User: The target is a HicB family protein from Bacillota, with this sequence: MLKTYPAIFHKEGTGYWVEFPEFGGGTEGKNIDEAMKNAREILENVLASYIDEGMALPTPSDILKIEVLDGFVSMIQIDPAPFVRSNKALGKM

The starting binder is a nanobody: QVQLQESGGGLVQAGGSLRLSCAASGYPVSKLLMAWYRQAPGKEREFVALITFADFIKYADSVKGRFTISRDNAKNTVYLQMNSLKPEDTAVYYCAARLPGGGTSPLYWGQGTQVTVSS

Backbone model:
């Protein structure tokens, strides 16, 4: 099942650092493509961890209410199912 | 209603060190994004460092390797250890806090503490 959460991309030279408001996790990239790739990977791992530990997923923030000082907000959509431990162990991907 | 109070600023010679404290009340720092910003006269307020409730830490490039942010949940306090200080670090330093979710603008600000680095 696809999950969608905001990520905030802060400019840093030609690259970005990225944070997830709901999870407090973050990453960075030398350019937008690397930053986006790393952001998807972080979100996949964080959501899989929540599911593996039986934690409730937080409600995504309203993108229209997110103010960014430097940079922009993007919605990141991923499917955590391939990364959940029980699905991995069963080979269901 | 988060209230933030900075302390530990002062006058220091270049190459010296200071440790700033930001005591929070009204909400646990363990559930906040805590940040330090600074503002020199005639300049815009700029980001210095942050620590999230998930222990992600980010520094501005200009302070990386010299400054260290940390959090003590038991004292509900965030620190900024500033080493190898330079005259260009002279500014009012503000502690700021943000709740999980929402935007990047801090919702809560301290009053600021002056740091002056003499050559």
């Amino acid at each position: 099942m696809l999950k969608t959460y905001p990520a905030i991309f802060h400019k840093e030279g030609t690259g970005y650092w990225v944070e997830f408001p709901e999870f407090g996790g973050g990453t960075e990239g030398k350019n937008i493509d690397e930053a986006m790739k790393n952001a998807r990977e972080i979100l996949e791992n964080v959501l899989a961890s929540y599911i593996d530990e039986g934690m409730a997923l937080p409600t995504p923030s309203d993108i229209l209410k997110i103010e960014v000082l430097d940079g922009f907000v993007s919605m990141i959509q991923i499917d955590p199912a391939p990364f959940v431990r029980s699905n991995k162990a069963l080979g269901k991907m | 209603q988060v209230q933030l109070q900075e302390s530990g600023g002062g006058l220091v010679q270049a190459g010296g060190s200071l440790r700033l404290s930001c005591a929070a009340s009204g909400y646990p720092v363990s559930k906040l994004l805590m940040a330090w910003y600074r503002q020199a006269p005639g300049k815009e307020r700029e980001f210095v460092a942050l620590i999230t409730f998930a222990d992600f830490i980010k520094y501005a490039d200009s302070v990386k390797g010299r400054f260290t942010i940390s959090r003590d949940n038991a004292k509900n306090t965030v620190y900024l250890q500033m080493n190898s200080l330079k005259p260009e670090d002279t500014a009012v330093y503000y502690c700021a806090a943000r709740l999980p979710g929402g935007g990047t603008s801090p919702l809560y600000w301290g009053q600021g503490t002056q740091v002056t680095v003499s050559s």

How does it sit on the target?

Advisor: All structures and binding outcomes here are computed, not measured. Numbering runs sequentially along each chain and follows no antibody scheme.

The binder leans on its second binding loop, CDR2. Its Leu50, Phe56 and Lys58 rest against target Trp17, while its Thr52, Phe53, Ala54 and Phe56 cover the target loop from Glu22 to Gly26. Lys58 also forms salt bridges with target Glu12 and Glu28, and binder Asp61 lies near the like-charged Glu12. In CDR3, Arg98 pairs with target Glu19, and the backbones of Gly101 and Gly102 hydrogen-bond to target Pro21 and Ser61, respectively.

This design is the reference until a trial improves on it and takes its place.

User: Suppose the binder carries K58N. Does it become a poorer binder?

Advisor: Yes, it is predicted to be far poorer. Lys58 reaches target Glu12 and Glu28 while lying against Trp17. Asparagine is shorter and uncharged, so it presumably cannot replace those salt bridges, though the variant has no reliable pose to inspect.

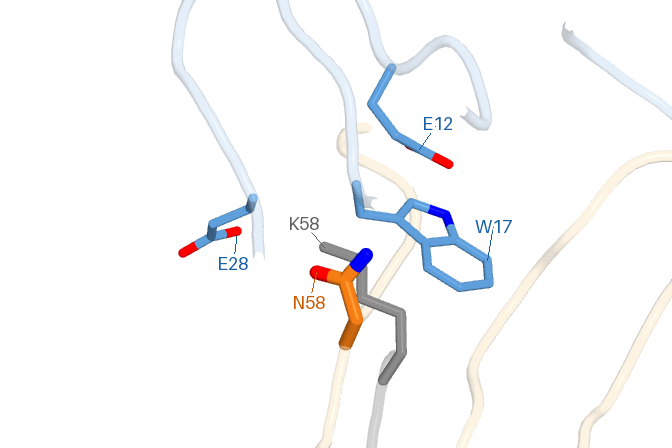
Binder mutation K58N, with the old side chain in gray, the new one in orange, and target Glu12, Trp17 and Glu28 in blue. Throughout, dashed lines are the polar contacts of just the one model drawn; some don't hold up in repeat predictions, and the text doesn't count them.

User: Is K58Y a favourable change?

Advisor: No, the prediction is strongly unfavourable. Tyrosine could in principle stack on target Trp17, but it offers the two glutamates no positive charge. That is chemical inference, since the variant cannot be placed with confidence.

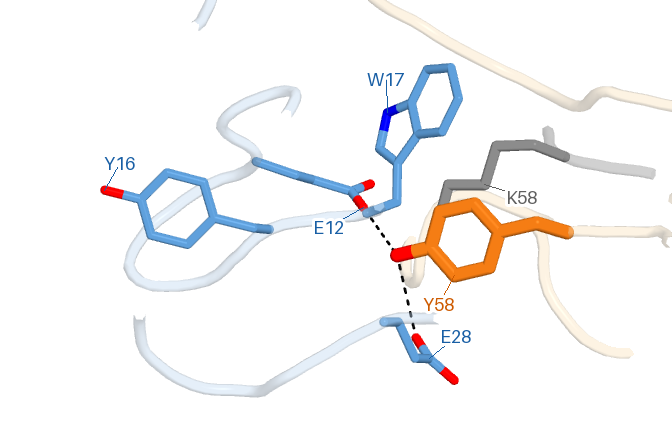
Binder mutation K58Y with target Glu12, Tyr16, Trp17 and Glu28.

User: Does F56W enhance binding?

Advisor: Yes, it enhances predicted binding. In CDR2, Phe56 lies against target Trp17, Gly25 and Gly26, and tryptophan keeps these contacts while extending to Thr27. Glycines leave the backbone exposed, which probably suits a broader flat ring. The binder's framework Arg45 also gains contact with target Leu69. F56W joins the reference.

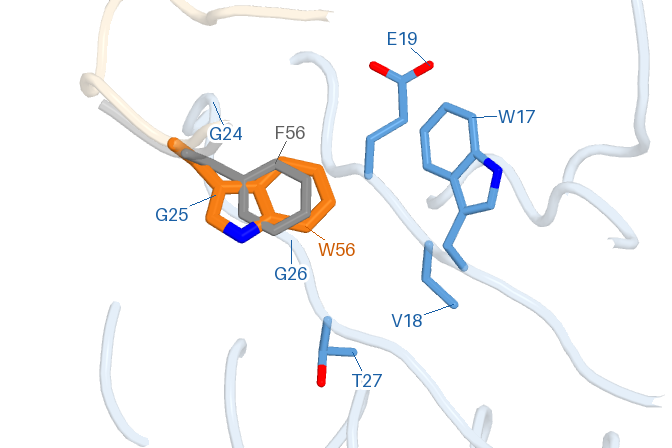
Binder mutation F56W with target Trp17 and the stretch from Gly24 to Thr27.

User: What would you expect from K58D?

Advisor: Expect much weaker binding. No dependable pose emerges, but aspartate would put a negative charge where the binder's lysine pairs with target Glu12 and Glu28, probably turning attraction into repulsion.

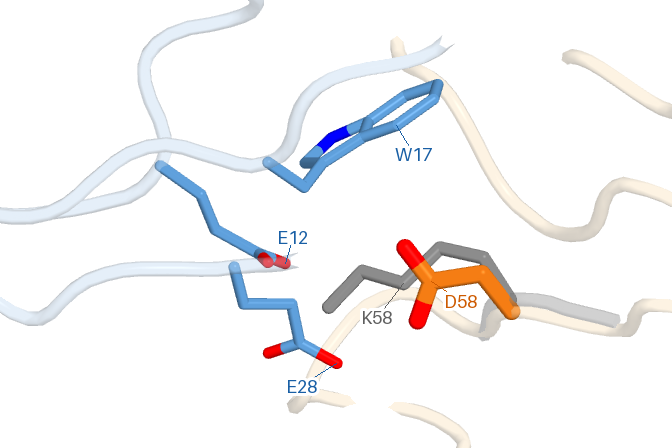
Binder mutation K58D, laid onto the earlier design's pose, with target Glu12, Trp17 and Glu28.

User: Which direction does binding move with R98H?

Advisor: Sharply downward, in the prediction. In the reference, Arg98 of CDR3 forms a salt bridge with target Glu19 and a hydrogen bond to the backbone of target Glu67. Histidine is shorter and mostly neutral, so it may manage neither, although its placement is too uncertain to tell.

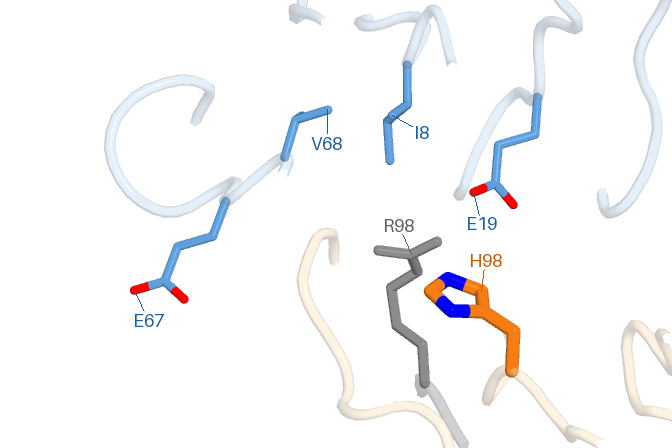
Binder mutation R98H with target Ile8, Glu19, Glu67 and Val68.

User: Do F53M and A54V together make the binder less effective?

Advisor: Yes, less effective as modelled. In CDR2, Met53 keeps the phenylalanine's contacts with target Phe23 and Gly24 but loses Glu22, while Val54 touches target Gly24 as alanine does. CDR3 gains packing against target Pro21 and Glu22, yet loses the hydrogen bonds from its Gly101 and Gly102. The trial cannot assign the cost to either mutation alone.

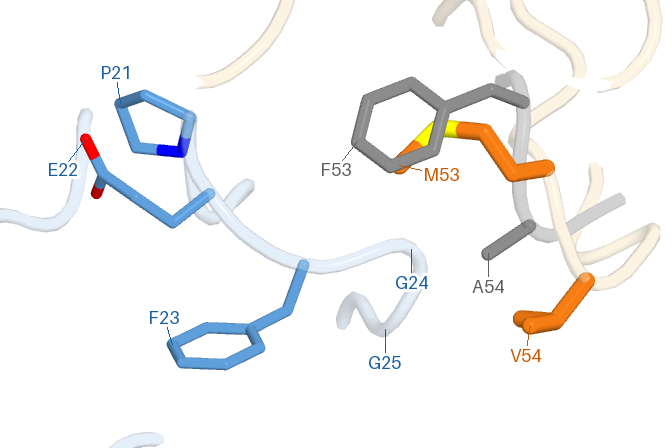
Binder mutations F53M and A54V with the target loop from Pro21 to Gly25.

User: Suppose K58R is present. Is the binder poorer?

Advisor: No, it is predicted to be about as good as before. Arginine preserves the salt bridges to target Glu12 and Glu28 and the contact with Trp17, although some packing against the glutamates goes. A long, positive side chain seems to be what matters. The reference keeps Lys58.

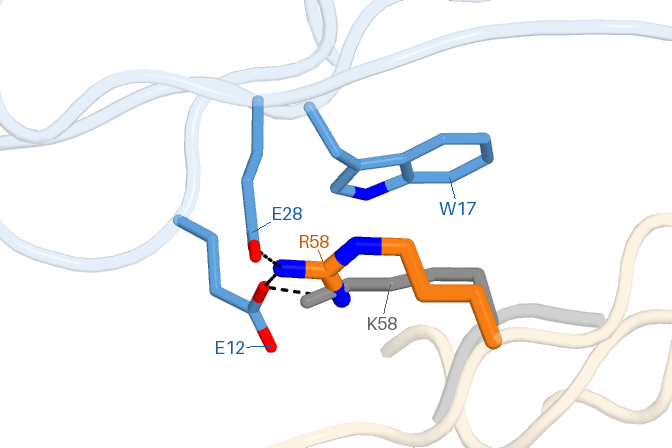
Binder mutation K58R with target Glu12, Trp17 and Glu28.

User: Could you say whether T52D is favourable?

Advisor: Yes, it is computed to be favourable. Thr52 in CDR2 hydrogen-bonds to the backbone of target Gly24, whereas aspartate bonds to that of Gly25. An exposed backbone amide is a plausible partner for a carboxylate. Elsewhere the binder gains packing on target Ile8, Glu19 and Pro21 and loses hydrogen bonds to Ser61 and Glu67, so the benefit may not be purely local. T52D is carried forward with F56W.

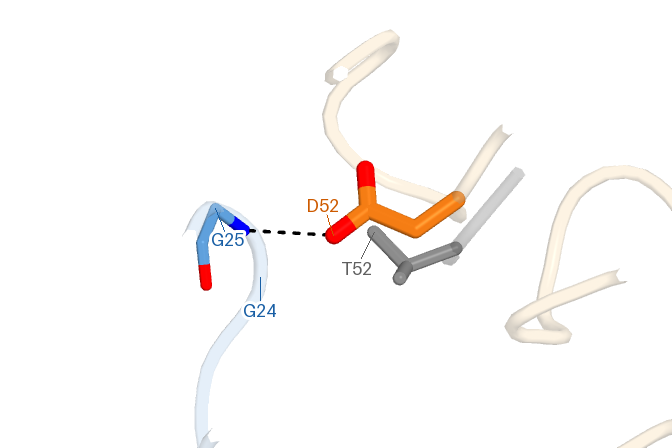
Binder mutation T52D with target Gly24 and Gly25.

User: Does the R98W variant enhance binding?

Advisor: No, it greatly reduces predicted binding. Binder Arg98 touches target Ile8, pairs with Glu19 and bonds to the Glu67 backbone. With tryptophan, the binder adopts a different pose, the new ring lying against target Phe23 and Gly24. A bulky neutral ring apparently cannot support the original arrangement.

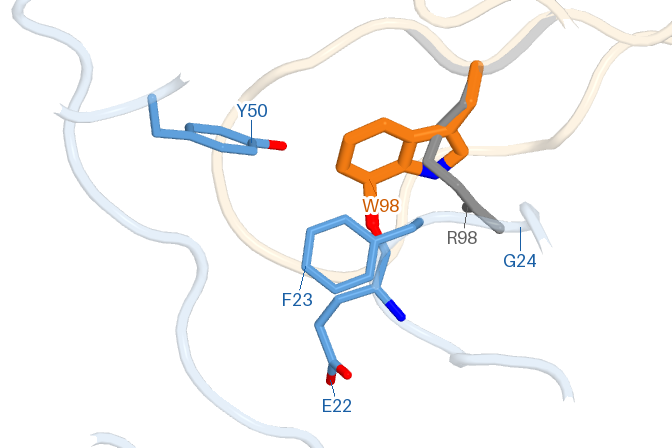
Mutation R98W, with the old binder laid onto the new pose, and target Glu22, Phe23, Gly24 and Tyr50.

User: What should I expect if F53P is applied?

Advisor: Expect weaker binding. Binder Phe53 covers target Phe23 and Gly24, but proline reaches only Gly24. Its neighbours shift too: Asp52 moves its hydrogen bond from target Gly25 to Gly26, and Ala54 leaves target Gly24. Proline's constrained backbone may distort CDR2.

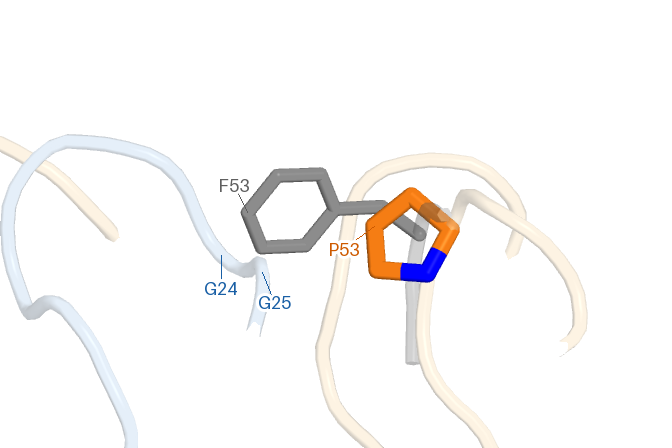
Mutation F53P, with the old binder laid onto the new pose, and target Gly24 and Gly25.

User: Which way does binding move with L33H and P100T?

Advisor: Upward, by a large predicted margin. In CDR1, Leu33 rests on target Glu19, whereas histidine hydrogen-bonds to the backbone of target Phe20 and Pro21. In CDR3, Pro100 only grazes target Pro21, whereas threonine bonds to its backbone and packs against it and Glu22.

Both mutations supply polar groups to exposed backbone, which may outweigh losing binder Arg98's salt bridge to target Glu19 and binder Gly101's bond to target Pro21. Their separate shares are unknown, and both enter the reference.

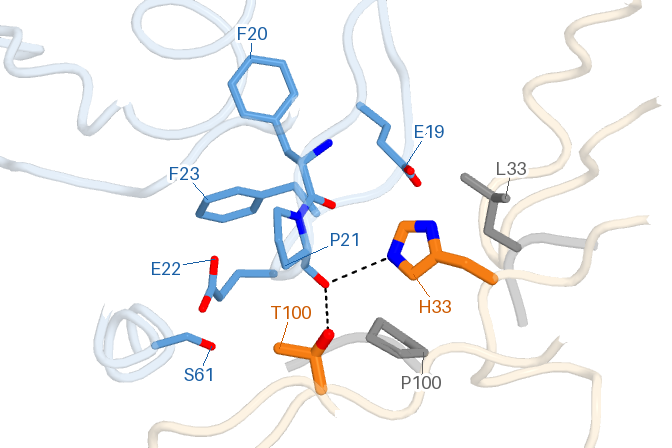
Binder mutations L33H and P100T with target Glu19 through Phe23 and Ser61.

User: Does F53K render the binder less effective?

Advisor: No, it is modelled as about equally effective. Lysine gives up the ring's contact with target Gly24 but still lies against Phe23 and adds a hydrogen bond to the Glu22 backbone. Binder Trp56 also gains a bond to the backbone of target Gly26. These exchanges seem to balance, and the reference keeps Phe53.

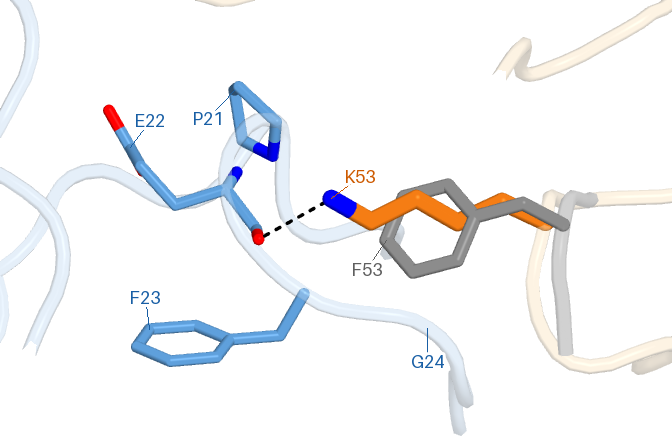
Binder mutation F53K with target Pro21 through Gly24.

User: Suppose the mutation is R98Y. Does binding suffer?

Advisor: Yes, severely, according to the prediction. Binder Arg98 now touches target Pro21 and bonds to the Glu67 backbone. Tyrosine instead settles against target Ile8 and Glu19, and the binder's framework Tyr37 loses its hold on target Asp70. Since this reference already lacks the Glu19 salt bridge, arginine's value may lie more in reaching the target backbone.

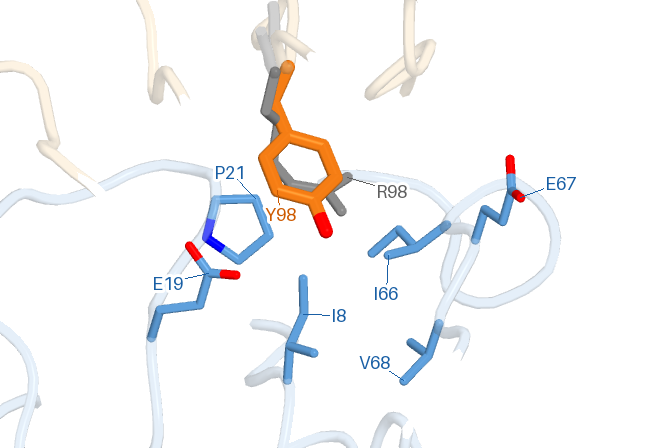
Binder mutation R98Y with target Ile8, Glu19, Pro21 and Glu67.

User: Is D52S with F53Y a favourable combination?

Advisor: No, it is predicted to be unfavourable. Binder Ser52 bonds to the backbone of target Gly24, replacing aspartate's bond to Gly25. Binder Tyr53 keeps the ring's packing and adds bonds to the backbone of target Glu22 and Gly24. Binder Arg98 regains its salt bridge, but both it and His33 let go of target Pro21. These mixed changes do not clearly explain the decline, and neither mutation is tested alone.

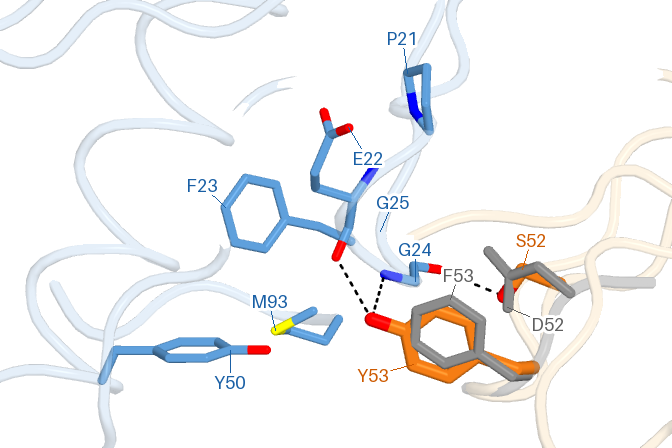
Binder mutations D52S and F53Y with the target loop from Pro21 to Gly25.

User: Does combining W56L and K58A enhance binding?

Advisor: No, computed binding falls steeply, and no trustworthy pose remains. Leucine lacks the broad ring that covers target Trp17 and Gly25 through Thr27, and alanine cannot pair with target Glu12 or Glu28. Earlier trials suggest that losing the lysine could be enough, so the effect of W56L is unresolved.

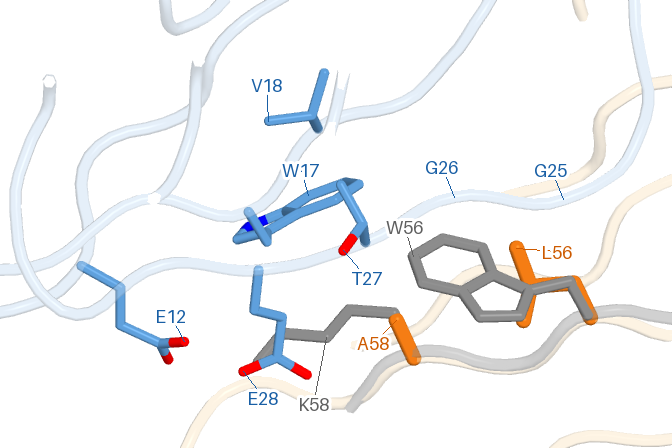
Binder mutations W56L and K58A, laid onto the earlier design's pose, with target Glu12, Trp17 and Gly25 through Glu28.

User: What would you expect with K58L?

Advisor: Much weaker binding is expected, with no convincing pose. Leucine could mimic the hydrocarbon part of lysine against target Trp17, but not its charged tip between Glu12 and Glu28. Hydrophobic contact alone appears insufficient here.

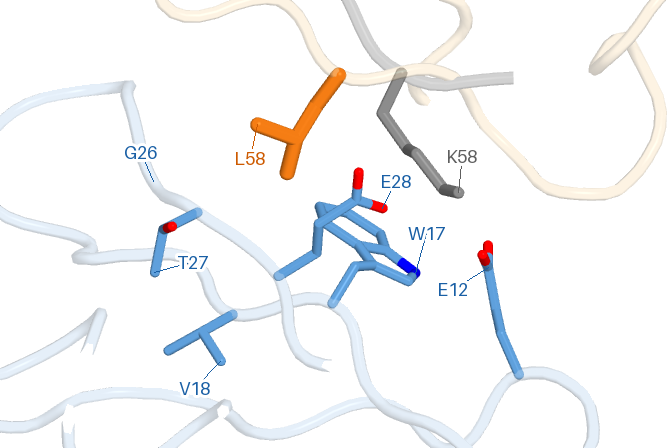
Binder mutation K58L with target Glu12, Trp17 and Glu28.

User: In which direction does S105R move binding?

Advisor: Far downward, as modelled. Ser105 in CDR3 pairs backbone to backbone with target Lys65 and Glu67 and touches Ile66. Arginine retains all that, adding a salt bridge to target Glu22, a hydrogen bond to Ser61 and packing on Pro21 and Ser61. However, binder Arg98 and Thr100 lose their contacts with target Pro21. The large side chain may displace neighbours whose interactions are worth more than its own.

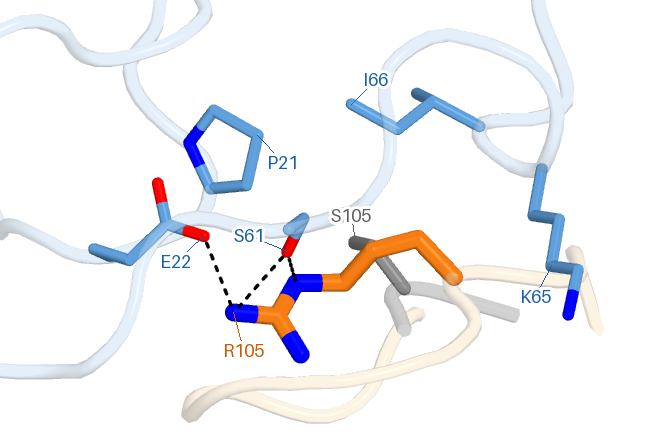
Binder mutation S105R with target Pro21, Glu22, Ser61, Lys65 and Ile66.

User: Does Y59K make the binder less effective?

Advisor: No, predicted binding is about the same. At this CDR2 position, tyrosine and lysine alike only brush target Glu12, so the new charge probably finds no close partner. The reference is unchanged.

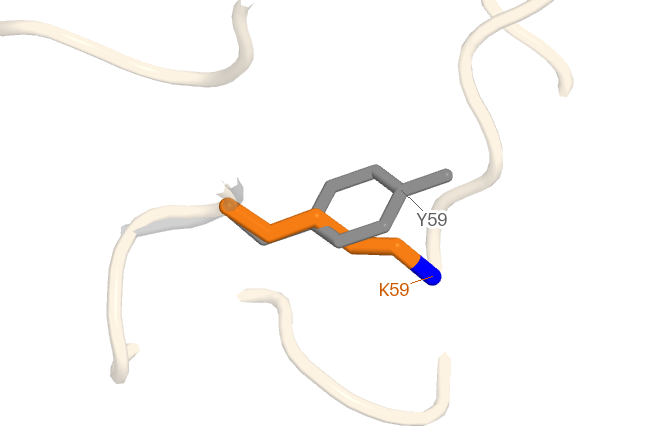
Binder mutation Y59K, with no target residue near enough to be drawn.

User: Which design ranks best overall, and what does this target want from a binder?

Advisor: The best carries L33H, T52D, F56W and P100T. It is predicted to bind far better than the start, with a confidently modelled interface. Its sequence is: QVQLQESGGGLVQAGGSLRLSCAASGYPVSKLHMAWYRQAPGKEREFVALIDFADWIKYADSVKGRFTISRDNAKNTVYLQMNSLKPEDTAVYYCAARLTGGGTSPLYWGQGTQVTVSS

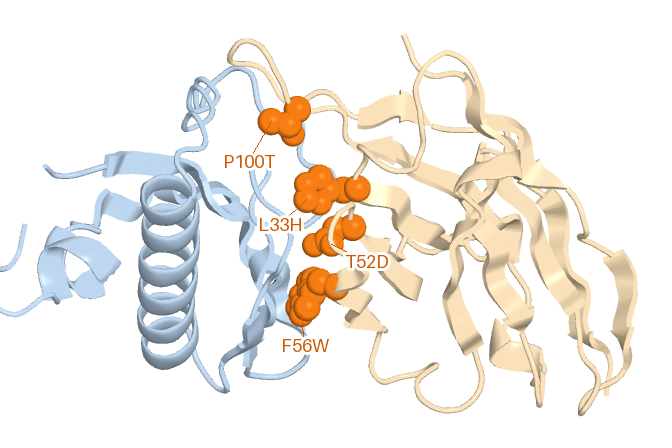
The whole final complex, with the target pale blue, the binder pale orange and the side chains that differ from the start as orange spheres.

In the binder's CDR2, the predictions favour a long positive side chain at 58, lysine or arginine, for target Glu12 and Glu28. They favour tryptophan at 56 against target Trp17 and the glycine-rich loop, and aspartate at 52 for that loop's backbone. Position 53 accepts phenylalanine or lysine, and 59 accepts tyrosine or lysine.

Around target Pro21, they favour side chains that hydrogen-bond to backbone, with binder His33 and Thr100 supported as a pair. In CDR3, they favour arginine at 98, reaching the backbone of target Glu67, and a small serine at 105, where the two backbones pair. The binder's framework completes the interface, with Phe47 on target Trp17 and Tyr37, Arg45 and Trp109 around target Leu69, though no trial varies these.

The predictions argue against neutral or acidic residues at binder position 58, aromatic rings at 98, proline at 53 and arginine at 105, where extra contacts come at the expense of existing ones.